The binder covers one edge of the target, a surface made of strands and the loops beside them. The strands contribute greasy side chains (L12, L14, I54, V56, L92, I94) along with charged or polar ones (R10, D23, D90, E99, S101). The loop R16, K17, N18, V19, L20 runs alongside, with H89 in a second loop and R103 and A104 in a nearby helix. A partner therefore meets both oily patches and charges of either sign.

The target is a JAB domain-containing protein from Paracoccaceae, and the sequence used may be one domain of it.

Target sequence: MAHRETEQFRILFLDRKNVLIADEEQSKGTVDHVPVYPREVVKQALELNASALILVHNHPSGDPTPSEADITITHQIAHALTVMGITLHDHLIIGKSRELSFRAEGLI

The binder is a nanobody, which reaches its target mainly through three variable loops, CDR1, CDR2 and CDR3. Residues are numbered sequentially along each chain as shown.

Starting binder sequence: QVQLVESGGGLVQPGRSLRLSCAASGYTGVIVIMAWYRQAPGKQRELVASILIVDITTYADSVKGRFTISRDNGKNTVYLQMNSLKPEDTAVYYCNVRFTDYWGQGTQVTVSS

Predicted starting complex, target first:
Amino acid sequence: MAHRETEQFRILFLDRKNVLIADEEQSKGTVDHVPVYPREVVKQALELNASALILVHNHPSGDPTPSEADITITHQIAHALTVMGITLHDHLIIGKSRELSFRAEGLI
Amino acid sequence: QVQLVESGGGLVQPGRSLRLSCAASGYTGVIVIMAWYRQAPGKQRELVASILIVDITTYADSVKGRFTISRDNGKNTVYLQMNSLKPEDTAVYYCNVRFTDYWGQGTQVTVSS
């Protein structure tokens, strides 16, 4: 994950005991970034009967500082999941030498 | 029934090392994120380190460079290697499955001359 040359977005789907149900890489083909759509995230979570999710993605720059877009999409996903009774536990951004947790930074 | 059992605590002199272990039982699959917390007398419990199944670790600023969290992928066992221990590291250390109420009973670490 941390060694990727392009932006990679990954979703860990968990049951009520936080045991892994599925680990889904979100790929979109030819661009340097992967757009993430809240409705597709919710669809996958419902199909898997997930109780919770963890989002993981890398910044190719190596700086895990979240962009404004990262914050916005995370809040949209968290809100949509909450309406469905599904928990977003955290969003982790992977840099070159360090990582960032949205939960630890108070961003969710 | 889920159980978390910590071990490896003790009394050590400043500058020495300890290795804590936490074994999780009662699970039939892979636990995605495990963590160490600590609580000193009169203080709130604080996150020390966490580890995710995909080799992602996080650390409290006060322990970076001195503590290392690791896991045994096949056993739902997590370790905390604590080097260059300081008196302010004195606390009860707890293992936790992050984002659940599953906690161990704790292991005491005392760093004193």

All structures and binding effects here are computed by a structure prediction model; they are plausible estimates, and none is measured. The starting binder has no reliably predicted placement on the target. Each candidate below is built on the running best at that point.

### Candidate 1: V30I

The edit is V30I, in CDR1. In the V30I variant, the bond with the target is predicted to be about as strong as in the running best, which stays unchanged. Valine and isoleucine are both greasy and differ by one carbon. Neither version is placed reliably on the target, so no contacts are available to explain the result.

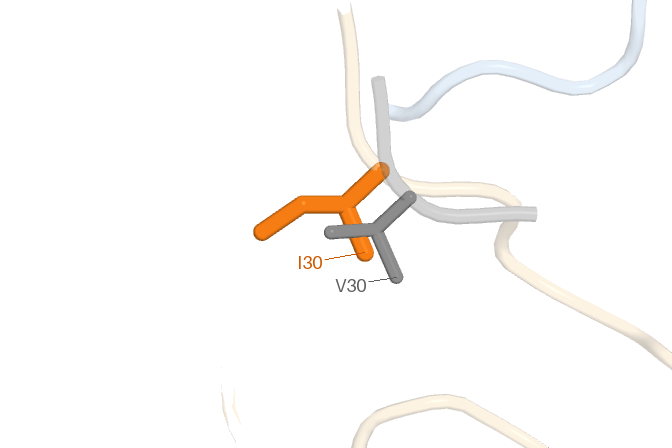
V30I in close-up, with the old side chain in gray and the new one in orange; no target residue is close enough to be drawn in blue. Only one of the repeated predictions is pictured each time, with dashes for its possible hydrogen bonds; the text follows the consensus of the predictions, so the two can differ.

### Candidate 2: T58R

The edit is T58R, in CDR2. T58R, applied to this binder, is predicted to yield a far tighter binder of the target, and it becomes the running best. With T58 there is no dependable pose. In the new model, R58 lies against the target's E99 and S101 and forms a salt bridge with E99. The likely reason is charge: arginine is positive and E99 negative, whereas threonine is neutral and short.

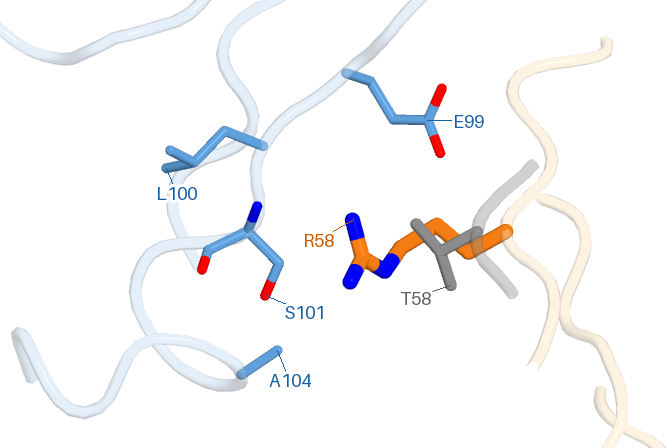
T58R in close-up, with the target's E99, L100, S101 and A104.

### Candidate 3: V32M + Y102E

The edits are V32M in CDR1 and Y102E in CDR3. Once both are made, the interaction with the target is predicted to be severely undermined, and neither is kept. In the running best, V32 nestles against the target's L14 and L20 and pairs backbone to backbone with N18, while Y102 rests on K17. The double variant has no dependable pose. Methionine is longer than valine and may fit poorly between L14 and L20, but the two edits cannot be separated here.

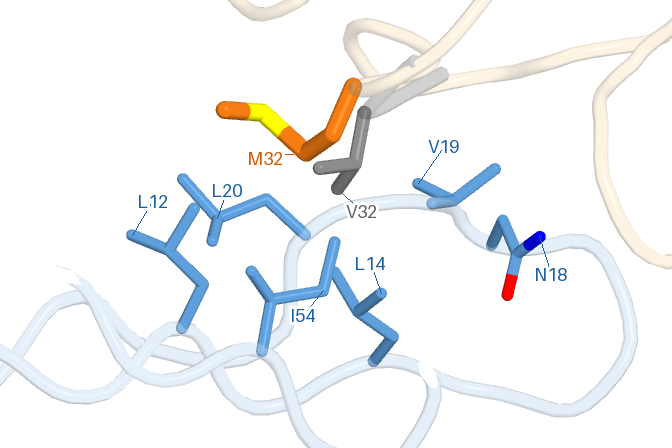
V32M in close-up, with the target's L12, L14, N18, V19, L20 and I54.

### Candidate 4: G29A + T100S

The edits are G29A in CDR1 and T100S in CDR3. Together they may render the binder, relative to the running best, far less potent at binding the target, by prediction; both are dropped. Before the edits, G29 only grazes the target's V19 and T100 sits against N18. Afterwards no placement is reliable. Each edit adds or removes a single methyl group, and the contacts do not explain so large a drop.

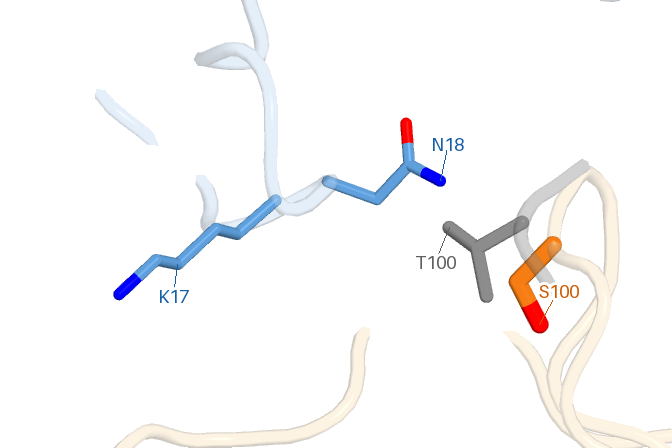
T100S in close-up, with the target's K17 and N18.

### Candidate 5: I33D + F99Y

The edits are I33D in CDR1 and F99Y in CDR3. In this variant, the bond with the target is predicted to be stronger than in the running best, and both edits are carried forward. I33 had only a marginal contact with the target's I54; D33 makes a hydrogen bond to N18 through its backbone. Y99 keeps F99's contact with H89 but gives up R103. Elsewhere, the Y27 side chain now bonds to the backbone of K17, while I31 and V32 gain contacts with N18. In exchange, R58 loses its salt bridge with E99, and T100 leaves N18. The gains along the K17 and N18 loop probably outweigh these losses, though neither edit can be credited alone.

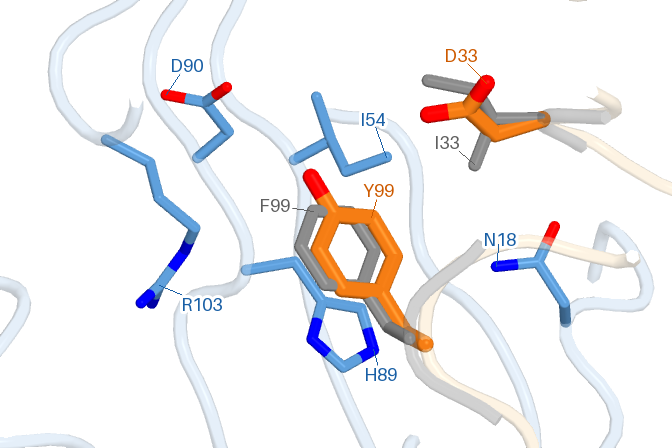
I33D and F99Y in close-up, with the target's N18, I54, H89, D90 and R103.

### Candidate 6: D33L + Y99F

The edits are D33L in CDR1 and Y99F in CDR3. D33L + Y99F, applied to this binder, is predicted to yield a far looser binder of the target, so D33 and Y99 stay. L33 loses the backbone bond to N18 and merely skims I54. F99 still stacks against H89. I31 and V32 also let go of N18, and a new contact between L52 and the target's L12 does not compensate. The visible damage is in CDR1, where a greasy leucine may suit the polar N18 less well than aspartate does.

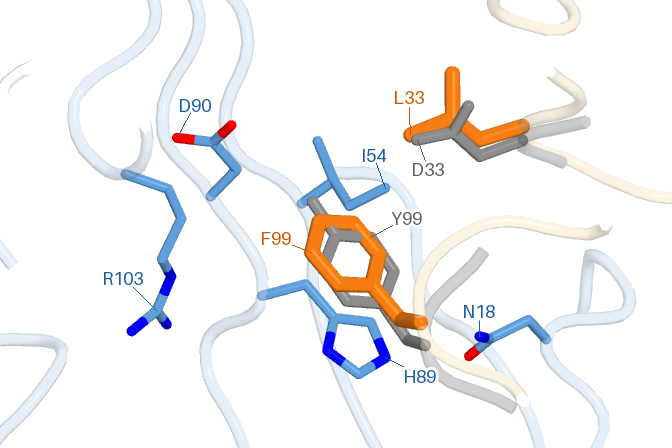
D33L and Y99F in close-up, with the target's N18, I54, H89, D90 and R103.

### Candidate 7: R58I + Y99V

The edits are R58I in CDR2 and Y99V in CDR3. Once they are made, the interaction with the target is predicted to be severely undermined, and neither is kept. R58 had been lying against the target's E99 and S101, and Y99 against H89; the variant has no dependable pose. Isoleucine has no charge to offer E99, and valine has no aromatic ring to offer H89. Either loss could contribute.

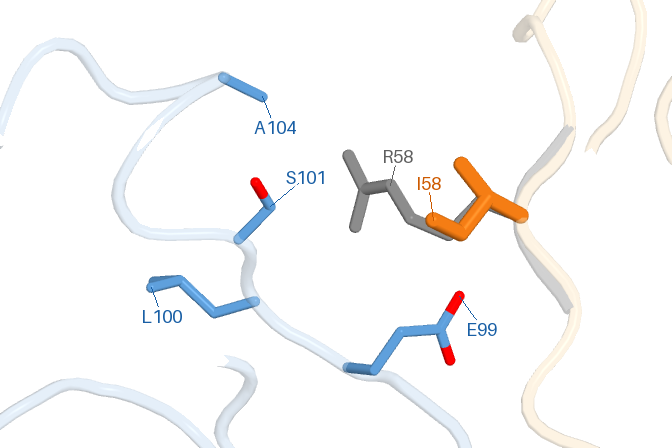
R58I in close-up, drawn on the running best's pose, with the target's E99, L100, S101 and A104.

### Candidate 8: V97K + Y102F

The edits are V97K and Y102F, both in CDR3. They may render the binder, relative to the running best, far less potent at binding the target, by prediction, and are set aside. V97 sits against the target's N18 and Y102 against K17; with the edits, no placement is reliable. Lysine brings a positive charge close to the positive K17, a plausible source of repulsion, but the share of each edit is unknown.

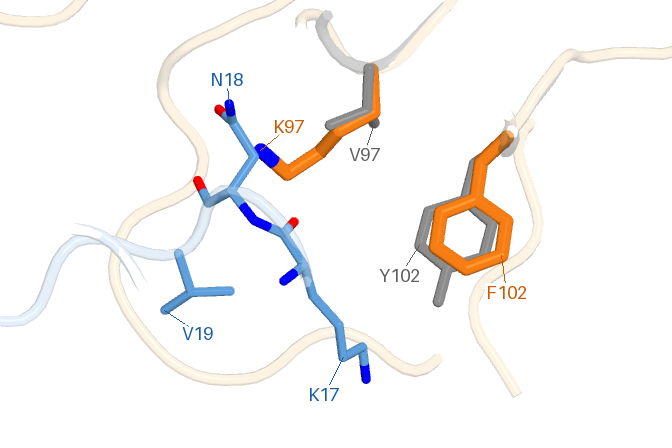
V97K and Y102F in close-up, drawn on the running best's pose, with the target's K17, N18 and V19.

### Candidate 9: Y99N

The edit is Y99N, in CDR3. In the Y99N variant, the bond with the target is predicted to be far weaker than in the running best, so Y99 stays. N99 still touches the target's H89, but I31 no longer rests on N18 and V32 loses a backbone hydrogen bond to it. Because this edit stands alone, the drop belongs to position 99. Asparagine is smaller than tyrosine and has no ring, which may leave CDR3 less well anchored.

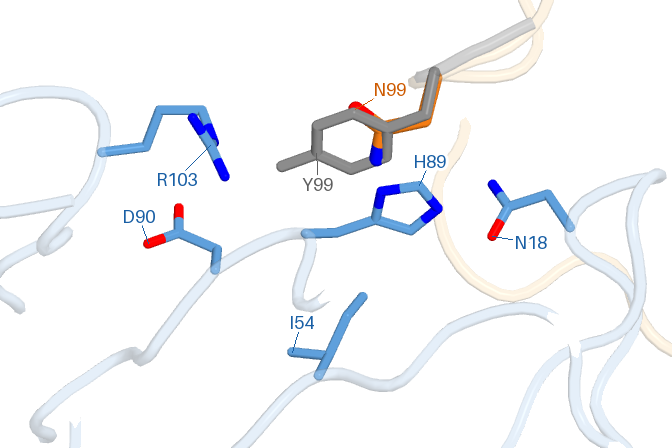
Y99N in close-up, with the target's N18, I54, H89, D90 and R103.

### Candidate 10: I31S + Y99K

The edits are I31S in CDR1 and Y99K in CDR3. I31S + Y99K, applied to this binder, is predicted to yield a far looser binder of the target, and both are rejected. I31 had been resting on the target's N18 and Y99 on H89; the variant has no dependable pose. Lysine, like asparagine, lacks the aromatic ring. Since Y99N alone is already costly, the effect of I31S remains unclear.

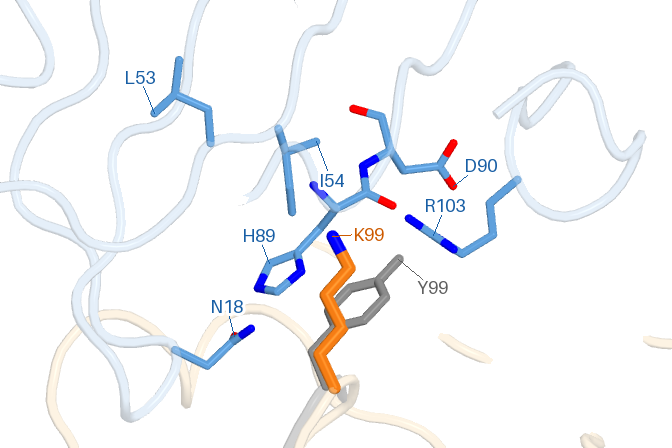
Y99K in close-up, drawn on the running best's pose, with the target's N18, L53, I54, H89, D90 and R103.

### Candidate 11: V32T + Y99M

The edits are V32T in CDR1 and Y99M in CDR3. Once they are made, the interaction with the target is predicted to be severely undermined, and the running best stands. The binder settles in a different pose. T32 leaves L14, N18 and L20 and hydrogen-bonds to the target's E99 through both backbone and side chain, while M99 moves from H89 to Q8, R10, V56 and H57. Threonine is close to valine in size but more polar, so it may suit the greasy L14 and L20 less well.

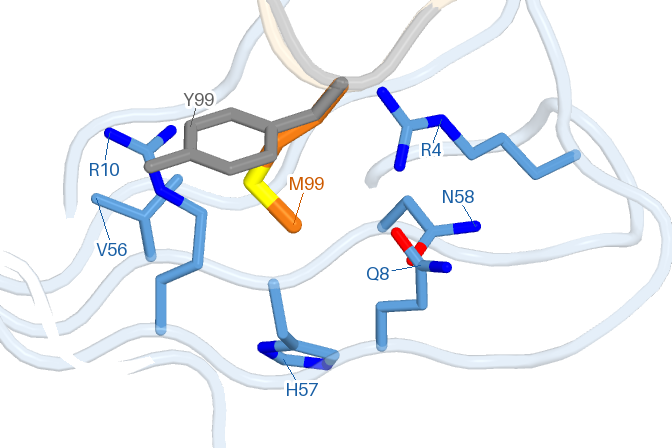
Y99M in close-up, with the old binder laid onto the new pose and the target's R4, Q8, R10, V56, H57 and N58.

### Candidate 12: R58F + Y99L

The edits are R58F in CDR2 and Y99L in CDR3. They may render the binder, relative to the running best, far less potent at binding the target, by prediction, and neither is kept. The contacts of R58 with the target's E99 and S101, and of Y99 with H89, give way to a model without a reliable placement. Phenylalanine is bulky but uncharged, so size alone may not replace arginine beside E99. The change at 99 clouds that reading.

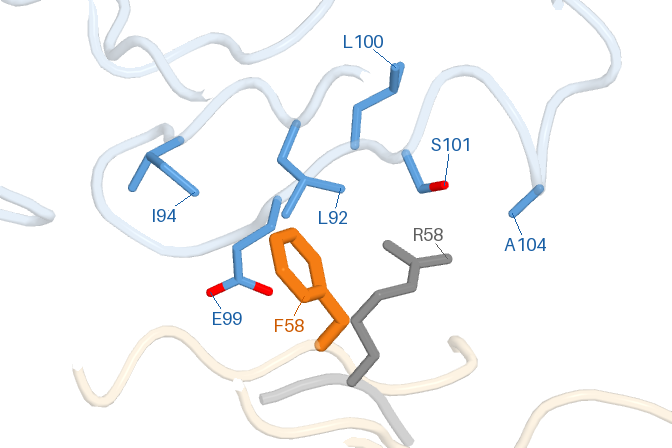
R58F in close-up, with the target's L92, I94, E99, L100, S101 and A104.

### Candidate 13: Y27W

The edit is Y27W, in CDR1. In the Y27W variant, the bond with the target is predicted to be about as strong as in the running best, which keeps Y27. W27 preserves the side-chain hydrogen bond to the backbone of the target's K17 and the contact with V19, losing only the packing against K17 itself. Both residues are large, aromatic and able to hydrogen-bond, which probably explains the tie.

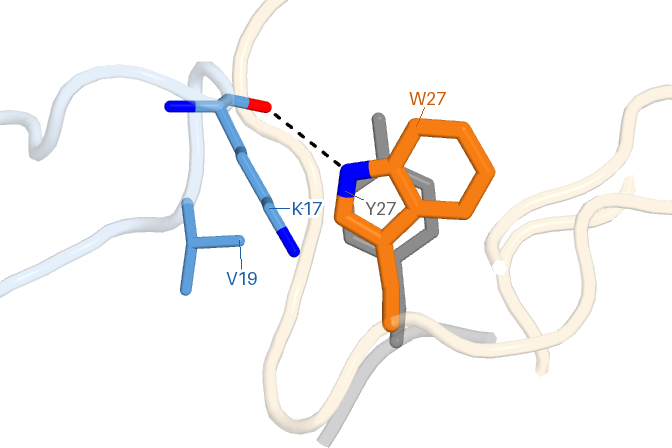
Y27W in close-up, with the target's K17 and V19.

### Candidate 14: I56V

The edit is I56V, in CDR2. I56V, applied to this binder, is predicted to yield a binder roughly equivalent to the running best, which keeps I56. The binder's I56 touches the target's own V56 and I94; the replacement valine touches L92 and I94. One greasy side chain replaces another on a greasy strand surface, so little is likely to change.

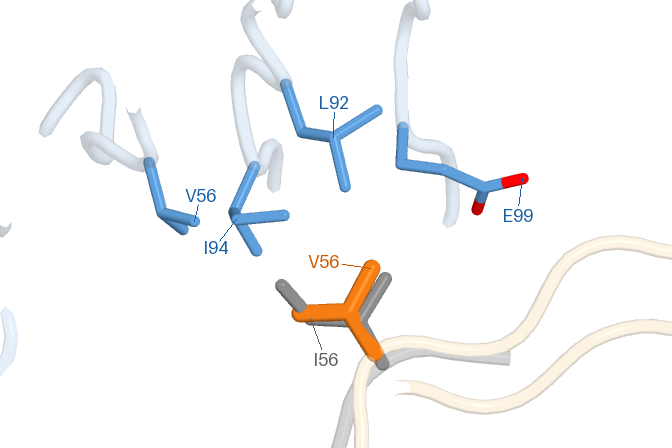
I56V in close-up, with the target's V56, L92, I94 and E99.

### Candidate 15: V32I + Y99F

The edits are V32I in CDR1 and Y99F in CDR3. Once they are made, the interaction with the target is predicted to be severely undermined, and both are discarded. V32 had been packed among the target's L14, N18 and L20 with backbone bonds to N18, and Y99 had been against H89. No dependable pose remains. Both edits are chemically mild, and the lost contacts do not show which one matters or why the fall is so steep.

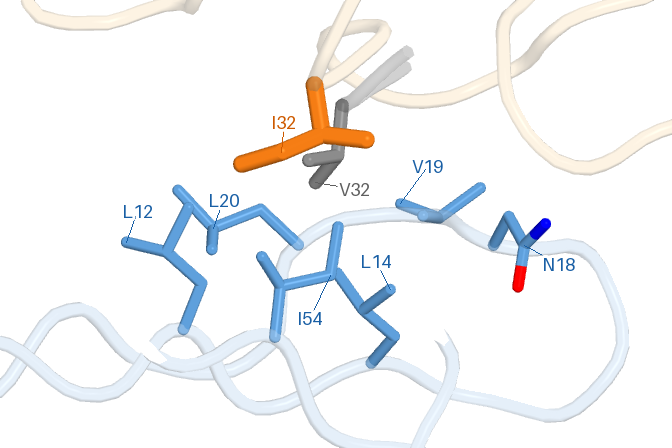
V32I in close-up, with the target's L12, L14, N18, V19, L20 and I54.

### Candidate 16: V54M

The edit is V54M, in CDR2. It may render the binder, relative to the running best, about equally potent at binding the target, by prediction, and V54 is retained. V54 only grazes the target's R10, L12 and D23. The longer M54 reaches R10, L12 and V56 more firmly, but the neighboring I56 of the binder loses its hold on that same V56. Gain and loss may simply cancel.

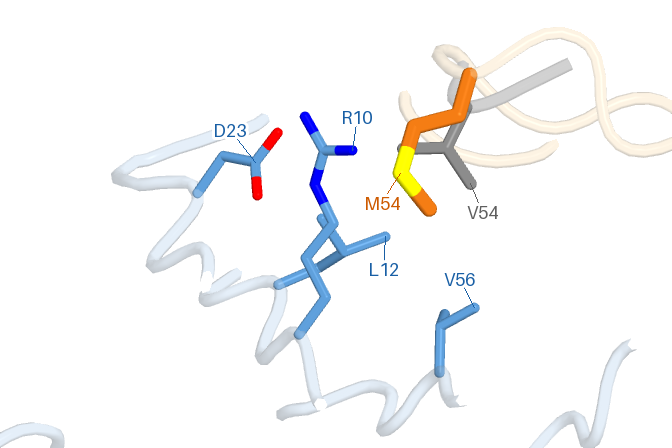
V54M in close-up, with the target's R10, L12, D23 and V56.

### Candidate 17: V54I + Y102E

The edits are V54I in CDR2 and Y102E in CDR3. In this variant, the bond with the target is predicted to be stronger than in the running best, and both edits are carried forward. I54 sits against the target's R10 and V56, more firmly than V54 did. E102 has no lasting contact, whereas Y102 had rested on K17. Y27 loses its bond to the backbone of K17, but R58 regains its salt bridge with E99. That restored pairing of opposite charges may account for part of the gain; the two edits remain unseparated.

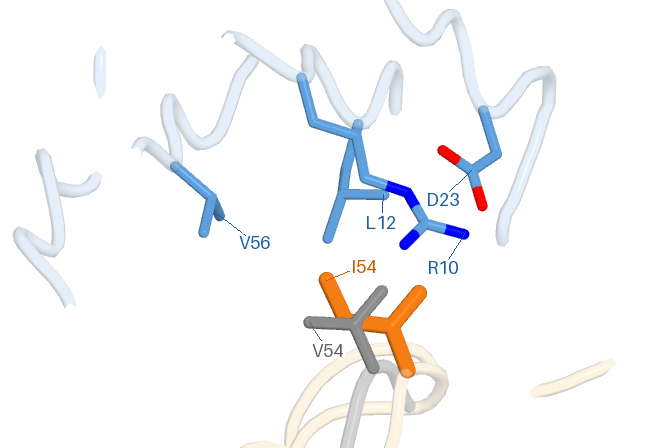
V54I in close-up, with the target's R10, L12, D23 and V56.

### Candidate 18: I54L + R98F

The edits are I54L in CDR2 and R98F in CDR3. I54L + R98F, applied to this binder, is predicted to yield a far looser binder of the target, and neither is kept. L54 holds the target's R10 and V56 only loosely, while F98 keeps the backbone hydrogen bond to N18 that R98 made. V32 and D33 lose backbone bonds to N18, and I53 leaves L20; a new contact between I56 and E99 does not make up for this. Leucine's different shape may fit less well at 54, but the loss of arginine at 98 could matter too.

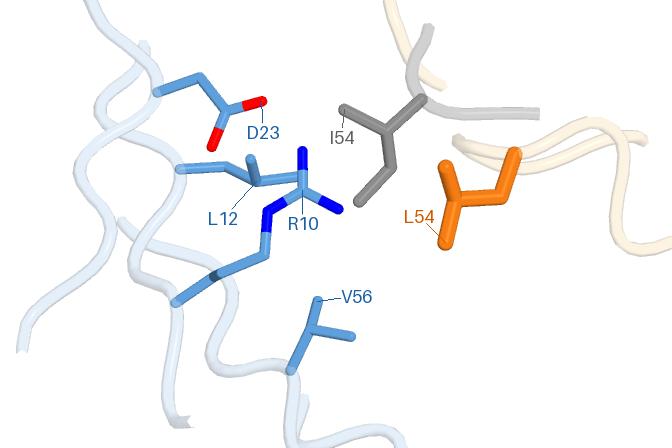
I54L in close-up, with the target's R10, L12, D23 and V56.

### The overall best and what the target wants

The overall best is the binder from V54I + Y102E. It carries T58R, I33D, F99Y, V54I and Y102E, and is predicted to bind far better than the start, with a confidently modeled interface.

Final binder sequence: QVQLVESGGGLVQPGRSLRLSCAASGYTGVIVDMAWYRQAPGKQRELVASILIIDITRYADSVKGRFTISRDNGKNTVYLQMNSLKPEDTAVYYCNVRYTDEWGQGTQVTVSS

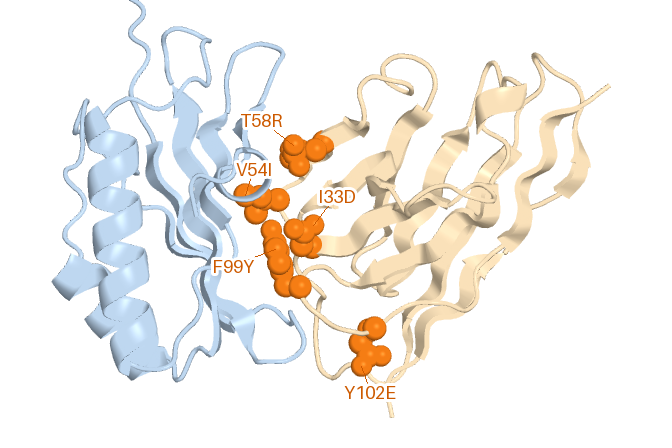
The whole final complex, with the target in pale blue, the binder in pale orange, and the side chains that differ from the start as orange spheres.

The predictions favor a binder that grips the target's K17 to L20 loop with CDR1 and CDR3 while CDR2 covers the strands. At 58, a long positive side chain is favored to meet E99: T58R stands alone as a large gain, and the uncharged replacements fell, though always alongside a change at 99. At 99, tyrosine is favored against H89. Y99N fails alone, and every other replacement fails in company, including phenylalanine, so the value of the hydroxyl is suggested but not isolated.

At 32, a compact, greasy valine is favored beside L14, N18 and L20; methionine, threonine and isoleucine all fell, each with a partner edit. Aspartate at 33 arrived in a winning pair and its replacement by leucine left in a losing one, so keeping it is sensible but unproven. CDR2 wants greasy side chains at 54 and 56. Isoleucine is the current choice at both, valine serves about as well at 56, and methionine at 54 brought no gain over valine. At 27, a large aromatic that can hydrogen-bond is favored, either tyrosine or tryptophan.

Position 102 seems tolerant, since glutamate there has no lasting contact in the best design. The predictions advise against removing the charge at 58 or the ring at 99, and urge caution with lysine at 97, near K17. Changes at 29, 31, 98 and 100 were tried only in losing pairs, so their separate effects remain open.